A tryptophan on a loop near the end of the target chain marks this site, where aromatic and aliphatic side chains gather among scattered charges. The target is L-rhamnose mutarotase from Bacillales, and the binder is a 66-residue minibinder. Every structure here is a model, and every verdict on binding is a prediction drawn from it, not a measurement.

Target sequence: MSTTRTIGFKIAKLYPDQVKHYEQLHNEIPELNKKYMQEAGIISLRIFRDGVGLFMVVEADSMFEAPERFVDPVVEERWQQLTGACFSEMWVDANEIYAFTRRED

Starting binder: MKLFEKIYIPKDKDGYYEWIFYNKRNGTVFVRSGDYYEVYKYKDDKLTLKKRIPVSNRLAYMLLFI

In silico complex, binder last:
């Protein structure tokens, strides 16, 4: 009730020859990158794949104030280059057109 | 696999961009321009702006290439 949580849904595509590599990058994602995701206000992030299609559901706290001190640029740039090379189509937003939430009594 | 190198590429008009990477396979260009990160698609000698994110928006930044 006092949270400013938002849910986003994003879609991307991989090159077929990069599917295994993309998944391995995430299986081996460094702890520092996970720390940076948390500091950015990410509460949860899930990525699903079907063929070359990627589907991300991200929940974040839009009012979260991350520490100003700051990401090692070498670590961030390496991750960006490695994952960025995998995409044939980068992440784009999808609009939510319907939501149902079970009412709690 | 070849890691990206950070390079500075002056533009003819204002002479300033800080390149973060350029992916030749998909044409993705990621740069910092002042207070913004910008993502372009380079194709057929044209750059098309795809995203422009304030550098202060850590959430949007983290989601660019996850």
């Amino acid at each position: 009730m006092s949270t400013t949580r938002t849910i986003g849904f994003k879609i991307a595509k991989l090159y077929p020859d990069q599917v295994k590599h993309y998944e391995q990058l995430h299986n081996e994602i460094p702890e520092l990158n996970k720390k940076y995701m948390q500091e950015a206000g990410i509460i949860s992030l899930r990525i699903f794949r079907d063929g070359v299609g990627l589907f991300m559901v991200v929940e974040a706290d839009s009012m979260f104030e991350a520490p100003e001190r700051f990401v090692d640029p070498v670590v961030e740039e390496r991750w960006q280059q490695l994952t960025g090379a995998c995409f044939s189509e980068m992440w784009v937003d999808a609009n939510e057109i319907y939501a149902f939430t079970r009412r709690e009594d | 696999m070849k890691l990206f190198e950070k390079i500075y590429i002056p533009k003819d008009k204002d002479g300033y961009y800080e390149w973060i990477f350029y992916n030749k396979r998909n044409g993705t260009v990621f740069v910092r321009s002042g207070d913004y990160y910008e993502v372009y698609k380079y194709k057929d000698d044209k750059l098309t702006l795809k995203k422009r994110i304030p550098v202060s928006n850590r959430l949007a930044y983290m989601l660019l290439f996850i």

At the start, the binder's second helix lays L59, M62, L63 and F65 against the target, and its terminal I66 reaches the target's tryptophan W91. A binder loop carrying R25 and N26 meets the target's Y15. Each variant is built on, and compared with, the best design so far.

## Variant 1: R58Y and I66M

Together, R58Y and I66M are expected to improve binding. On the second helix, Y58 keeps arginine's contact with the target's A40, adds V71 and hydrogen-bonds to E76. M66 gives up the target's M56, W79 and W91, keeps L45 and reaches M37, while its backbone bonds to Y22 and H26. A broad ring and a flexible nonpolar chain plausibly suit these surfaces, but neither is tested alone. Both carry forward.

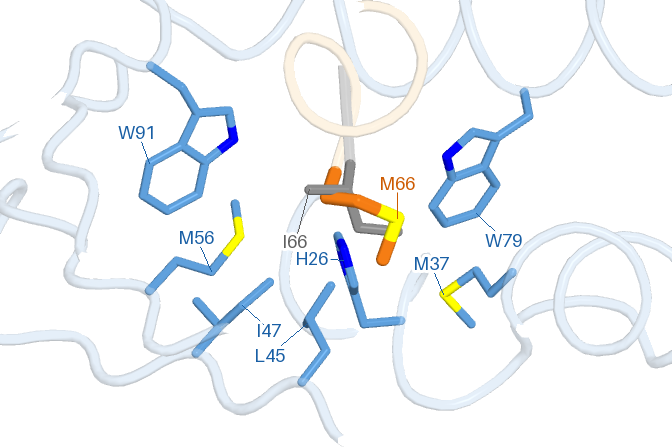
I66M, with the old side chain in gray, the new in orange, and target residues including H26, M37, L45 and W91 in blue. Only one of the repeated predictions is pictured each time, with dashes for its possible hydrogen bonds; the text follows the consensus of the predictions, so the two can differ.

## Variant 2: K6T and N26V

The sequence containing K6T and N26V is predicted to bind far more loosely, and the model cannot place it reliably. Previously, K6 on the first helix formed a salt bridge with the target's E77, and N26 bonded to Y15 and the backbone of F87. Threonine lacks the charge and valine the polar side chain, so either could be responsible.

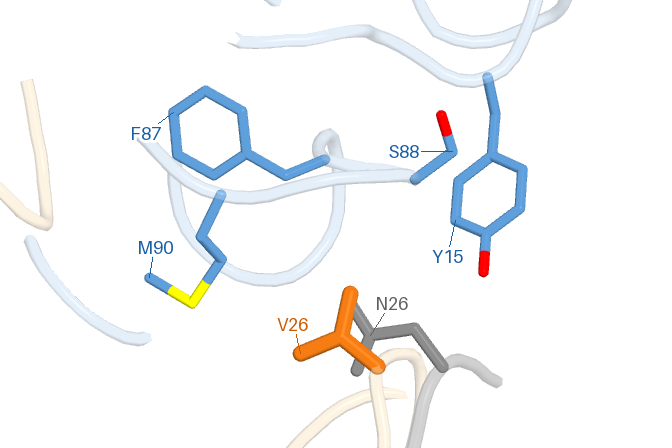
N26V beside the target's Y15, F87, S88 and M90.

## Variant 3: L64I

Once L64I is introduced, the modeled interaction weakens. Either side chain only grazes the target's M90 and W91, but elsewhere the binder's F30 leaves M90 and Y58 loses its bond to E76. Isoleucine branches close to the backbone and may sit less comfortably in this helix.

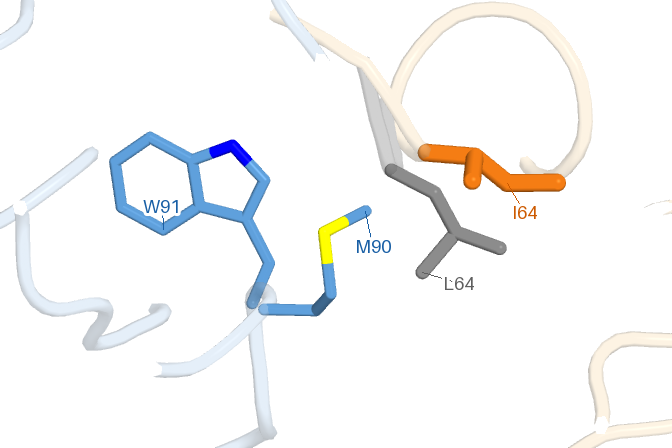
L64I near the target's M90 and W91.

## Variant 4: A60E

With A60E, predicted binding comes out stronger. Alanine at this second-helix position makes no lasting contact, whereas glutamate forms a salt bridge with the target's K10. That pairing apparently outweighs the nearness of the target's negative D93. E60 joins the best design so far.

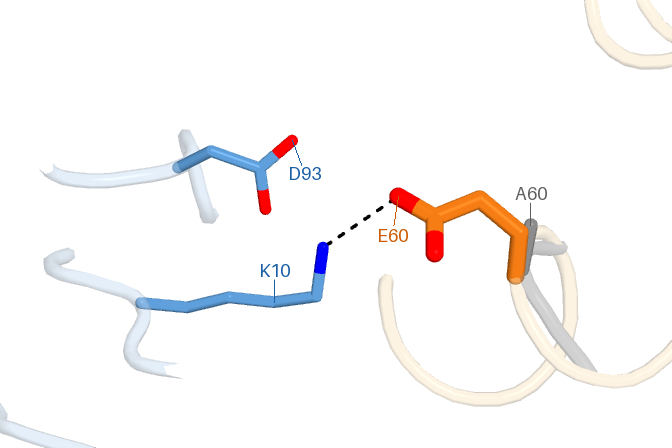
A60E with the target's K10 and D93.

## Variant 5: T28N

T28N seems neutral for predicted binding. Threonine and asparagine on the second strand both just brush the target's M90, and gains and losses elsewhere appear to cancel. The design keeps T28 at this step.

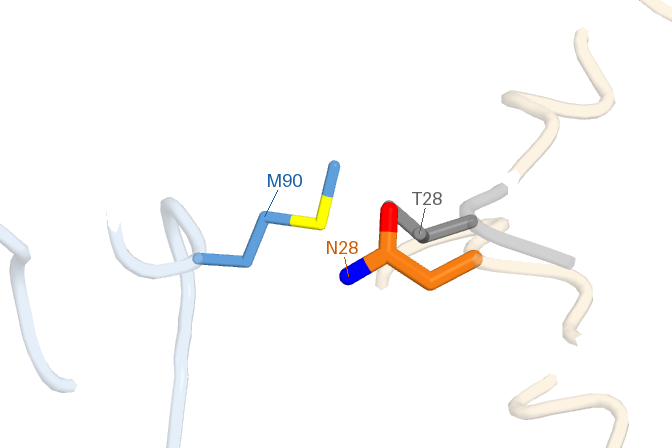
T28N next to the target's M90.

## Variant 6: R25A, N26Q, K51Y and L59K

The combination of R25A, N26Q, K51Y and L59K is predicted to reduce affinity sharply. A25 loses the salt bridge to the target's D17 and the contact with Y15. Q26 trades bonds to Y15, F87 and S88 for one to the backbone of G84. Y51 removes a positive charge near the target's K10, while K59 brings one against nonpolar I42 and A60. The loop's lost hold is a plausible cause, though it is not isolated.

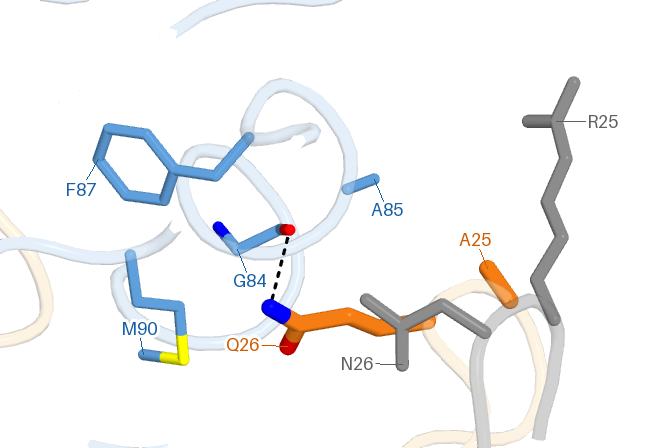
N26Q and R25A, with the old binder laid onto the new pose, near the target's G84, A85, F87 and M90.

## Variant 7: K24P

K24P is expected to leave binding about as it is. Neither residue holds on to the target, and the loop seems to tolerate a rigid proline here. K24 stays.

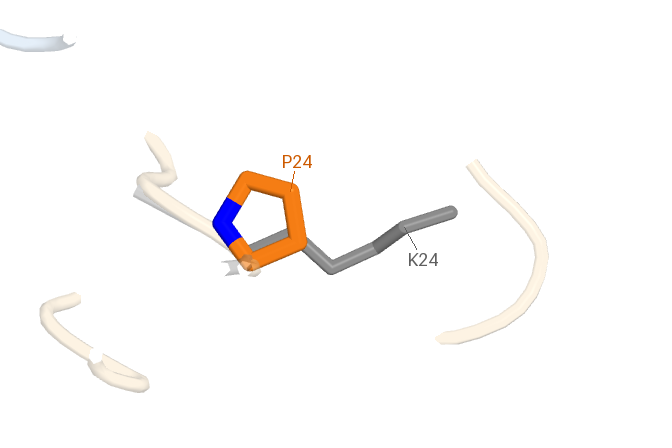
K24P, with no target residue close enough to draw.

## Variant 8: F30Y and L64D

The sequence containing F30Y and L64D is predicted to bind about as tightly as before. Y30 rests against the target's M90 as phenylalanine does, and D64 stays at the fringe near W91. Aspartate is also a poor helix former, so helix preference alone is a doubtful explanation for the L64I result. Neither substitution is kept.

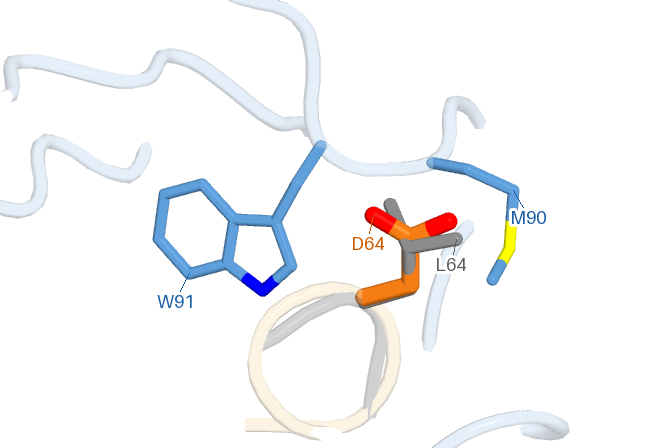
L64D near the target's M90 and W91.

## Variant 9: S56M

Once S56M is introduced, the computed interaction weakens. Serine, in the loop before the second helix, skims the target's A66, and methionine finds no stable partner. The binder's L59 also slips off the target's A40, but the contacts offer no clear explanation.

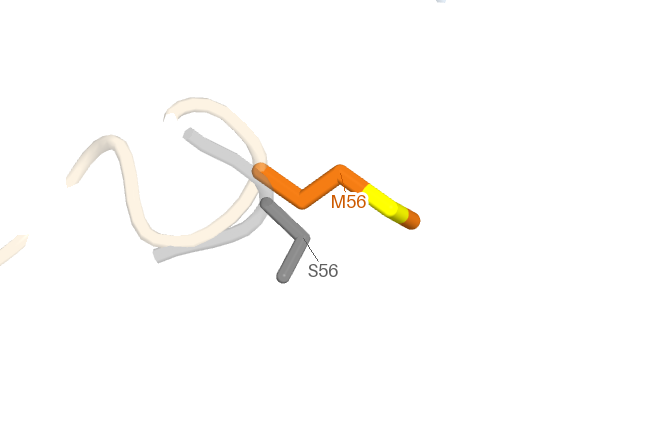
S56M, with no target residue close enough to draw.

## Variant 10: L63R and F65H

With L63R and F65H, predicted binding comes out much weaker. R63 still lies against the target's K10, M56 and V58, but now puts a positive charge beside that lysine and on a largely nonpolar patch. H65 keeps the backbone bonds to the target's W79 and T83 but loses G84. Charge repulsion is a reasonable suspect, although histidine may share the blame.

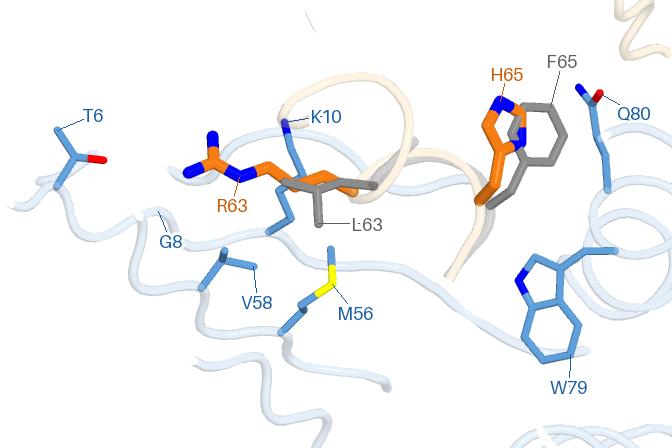
L63R and F65H among target residues including K10, M56, V58, W79 and Q80.

## Variant 11: F21A, N23S, R32K and L63F

The set F21A, N23S, R32K and L63F seems to hurt predicted binding badly, and the binder shifts position. On the first strand, A21 loses the target's Q81, G84 and A85, and S23 loses bonds to the backbone of G84 and F87. K32 drops the salt bridge to the target's E68. The bulkier F63 leaves the target's M56 and reaches I42 and L45. Lost contacts and added bulk could both contribute.

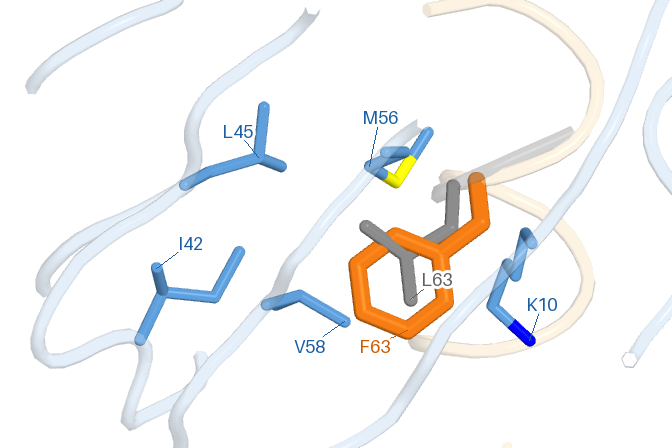
L63F with the target's K10, I42, L45, M56 and V58.

## Variant 12: I20K, N26S, T28N and F30V

The combination of I20K, N26S, T28N and F30V is predicted to enhance affinity. K20, like isoleucine, only skirts the target's Q80 and Q81. S26 gives up bonds to the backbone of F87 and S88, but keeps its own backbone bond to Y15 and nestles against that residue. N28 now sits firmly against the target's M90, which V30 still touches. The binder's K41 gains a salt bridge to E89 and a bond to the backbone of S88.

Smaller side chains at 26 and 30 may let this face settle differently. T28N was neutral alone, and no single substitution can take the credit. All four carry forward.

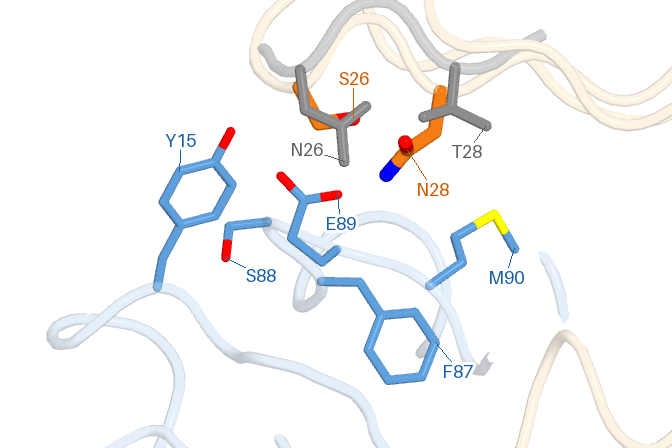
N26S and T28N with the target's Y15, F87, S88, E89 and M90.

## Variant 13: S33A

S33A is expected to make little difference to binding. This second-strand position has no lasting target contact with or without its hydroxyl. S33 remains.

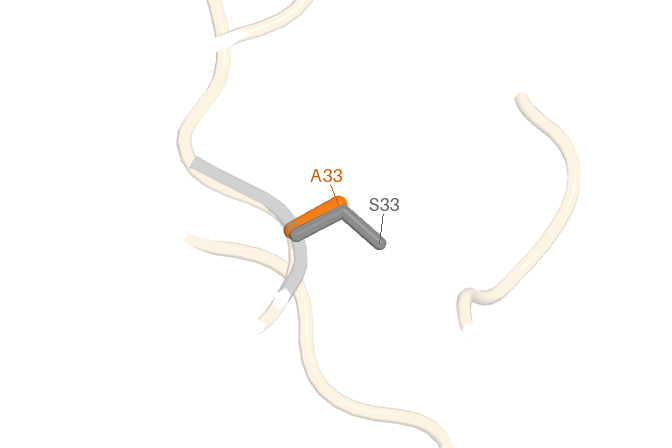
S33A, with no target residue close enough to draw.

## Variant 14: K13D and S33A

The sequence containing K13D and S33A is predicted to bind with essentially unchanged tightness. Neither position engages the target, which probably explains why even a charge reversal in the loop goes unnoticed. Neither is adopted.

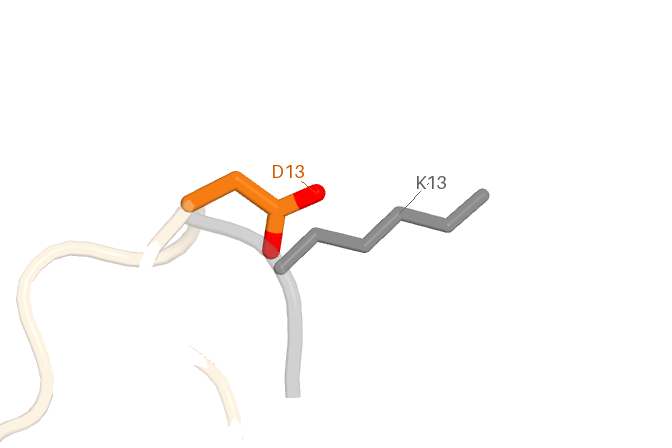
K13D, with no target residue close enough to draw.

## Variant 15: K20E, R25L, Y61F and F65Y

Once K20E, R25L, Y61F and F65Y are introduced, the modeled interaction weakens greatly. E20 drifts from the target's Q80 and Q81. L25 loses the salt bridge to D17 and most of its hold on Y15. F61 touches Q80 but lacks the hydroxyl to bond with it, while Y65 keeps phenylalanine's contacts and adds G84. The binder's F21 also comes away from the target. Lost polar pairings may explain the decline, but the effects cannot be separated.

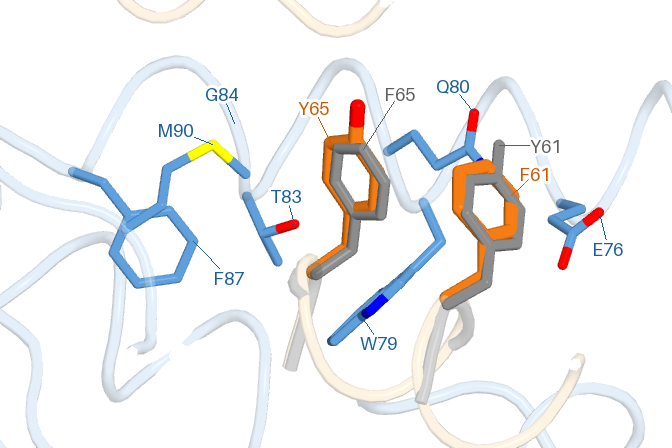
F65Y and Y61F with target residues including E76, W79, Q80, T83 and M90.

## Variant 16: D45G

With D45G, predicted binding comes out about equal to that of the best design so far. This loop position makes no sustained target contact as either residue, and D45 is retained.

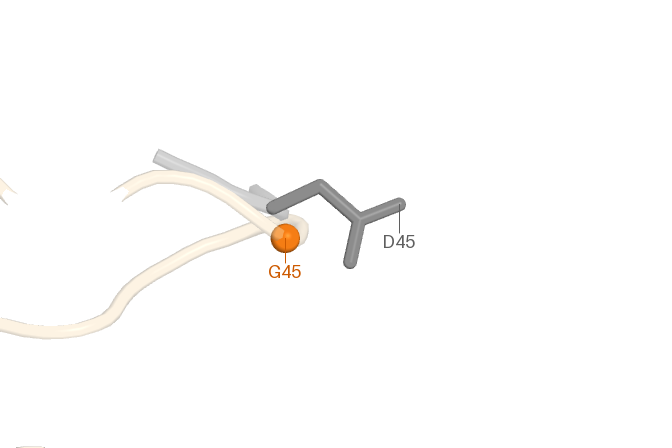
D45G, with no target residue close enough to draw.

## What this target wants

The best design overall is variant 12, carrying I20K, N26S, T28N, F30V, R58Y, A60E and I66M. It is predicted to bind far better than the starting design, with a confidently modeled interface.

Final binder: MKLFEKIYIPKDKDGYYEWKFYNKRSGNVVVRSGDYYEVYKYKDDKLTLKKRIPVSNYLEYMLLFM

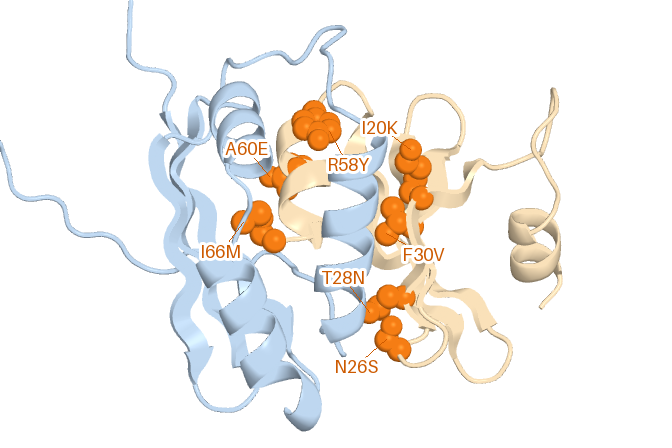
The final complex, with the target in pale blue, the binder in pale orange, and side chains that differ from the start as orange spheres.

The predictions favor a second helix that brings nonpolar L59, M62, L63 and F65, followed by M66, to the target surface that includes M37, I42, L45, M56, V58 and M90. Polar groups border that core: binder tyrosines at 58 and 61 bond to the target's E76 and Q80, and glutamate at 60 pairs with K10. That glutamate is the only improvement shown by a lone substitution.

Beyond the helix, the models favor an aromatic at 21 against the target's Q80, Q81 and G84, and arginine at 25 for Y15 and D17. They also favor the group of a small polar S26, N28 and V30, with lysine at 41 reaching the target's E89. Binder positions 13, 24, 33 and 45 tolerate the changes tried.

The predictions argue against isoleucine at 64 and methionine at 56. Less certainly, because these come only in combinations, they argue against removing F21 or R25, putting valine or glutamine at 26, replacing Y61 or F65, adding positive charge at 59 or 63, or placing a bulky ring at 63.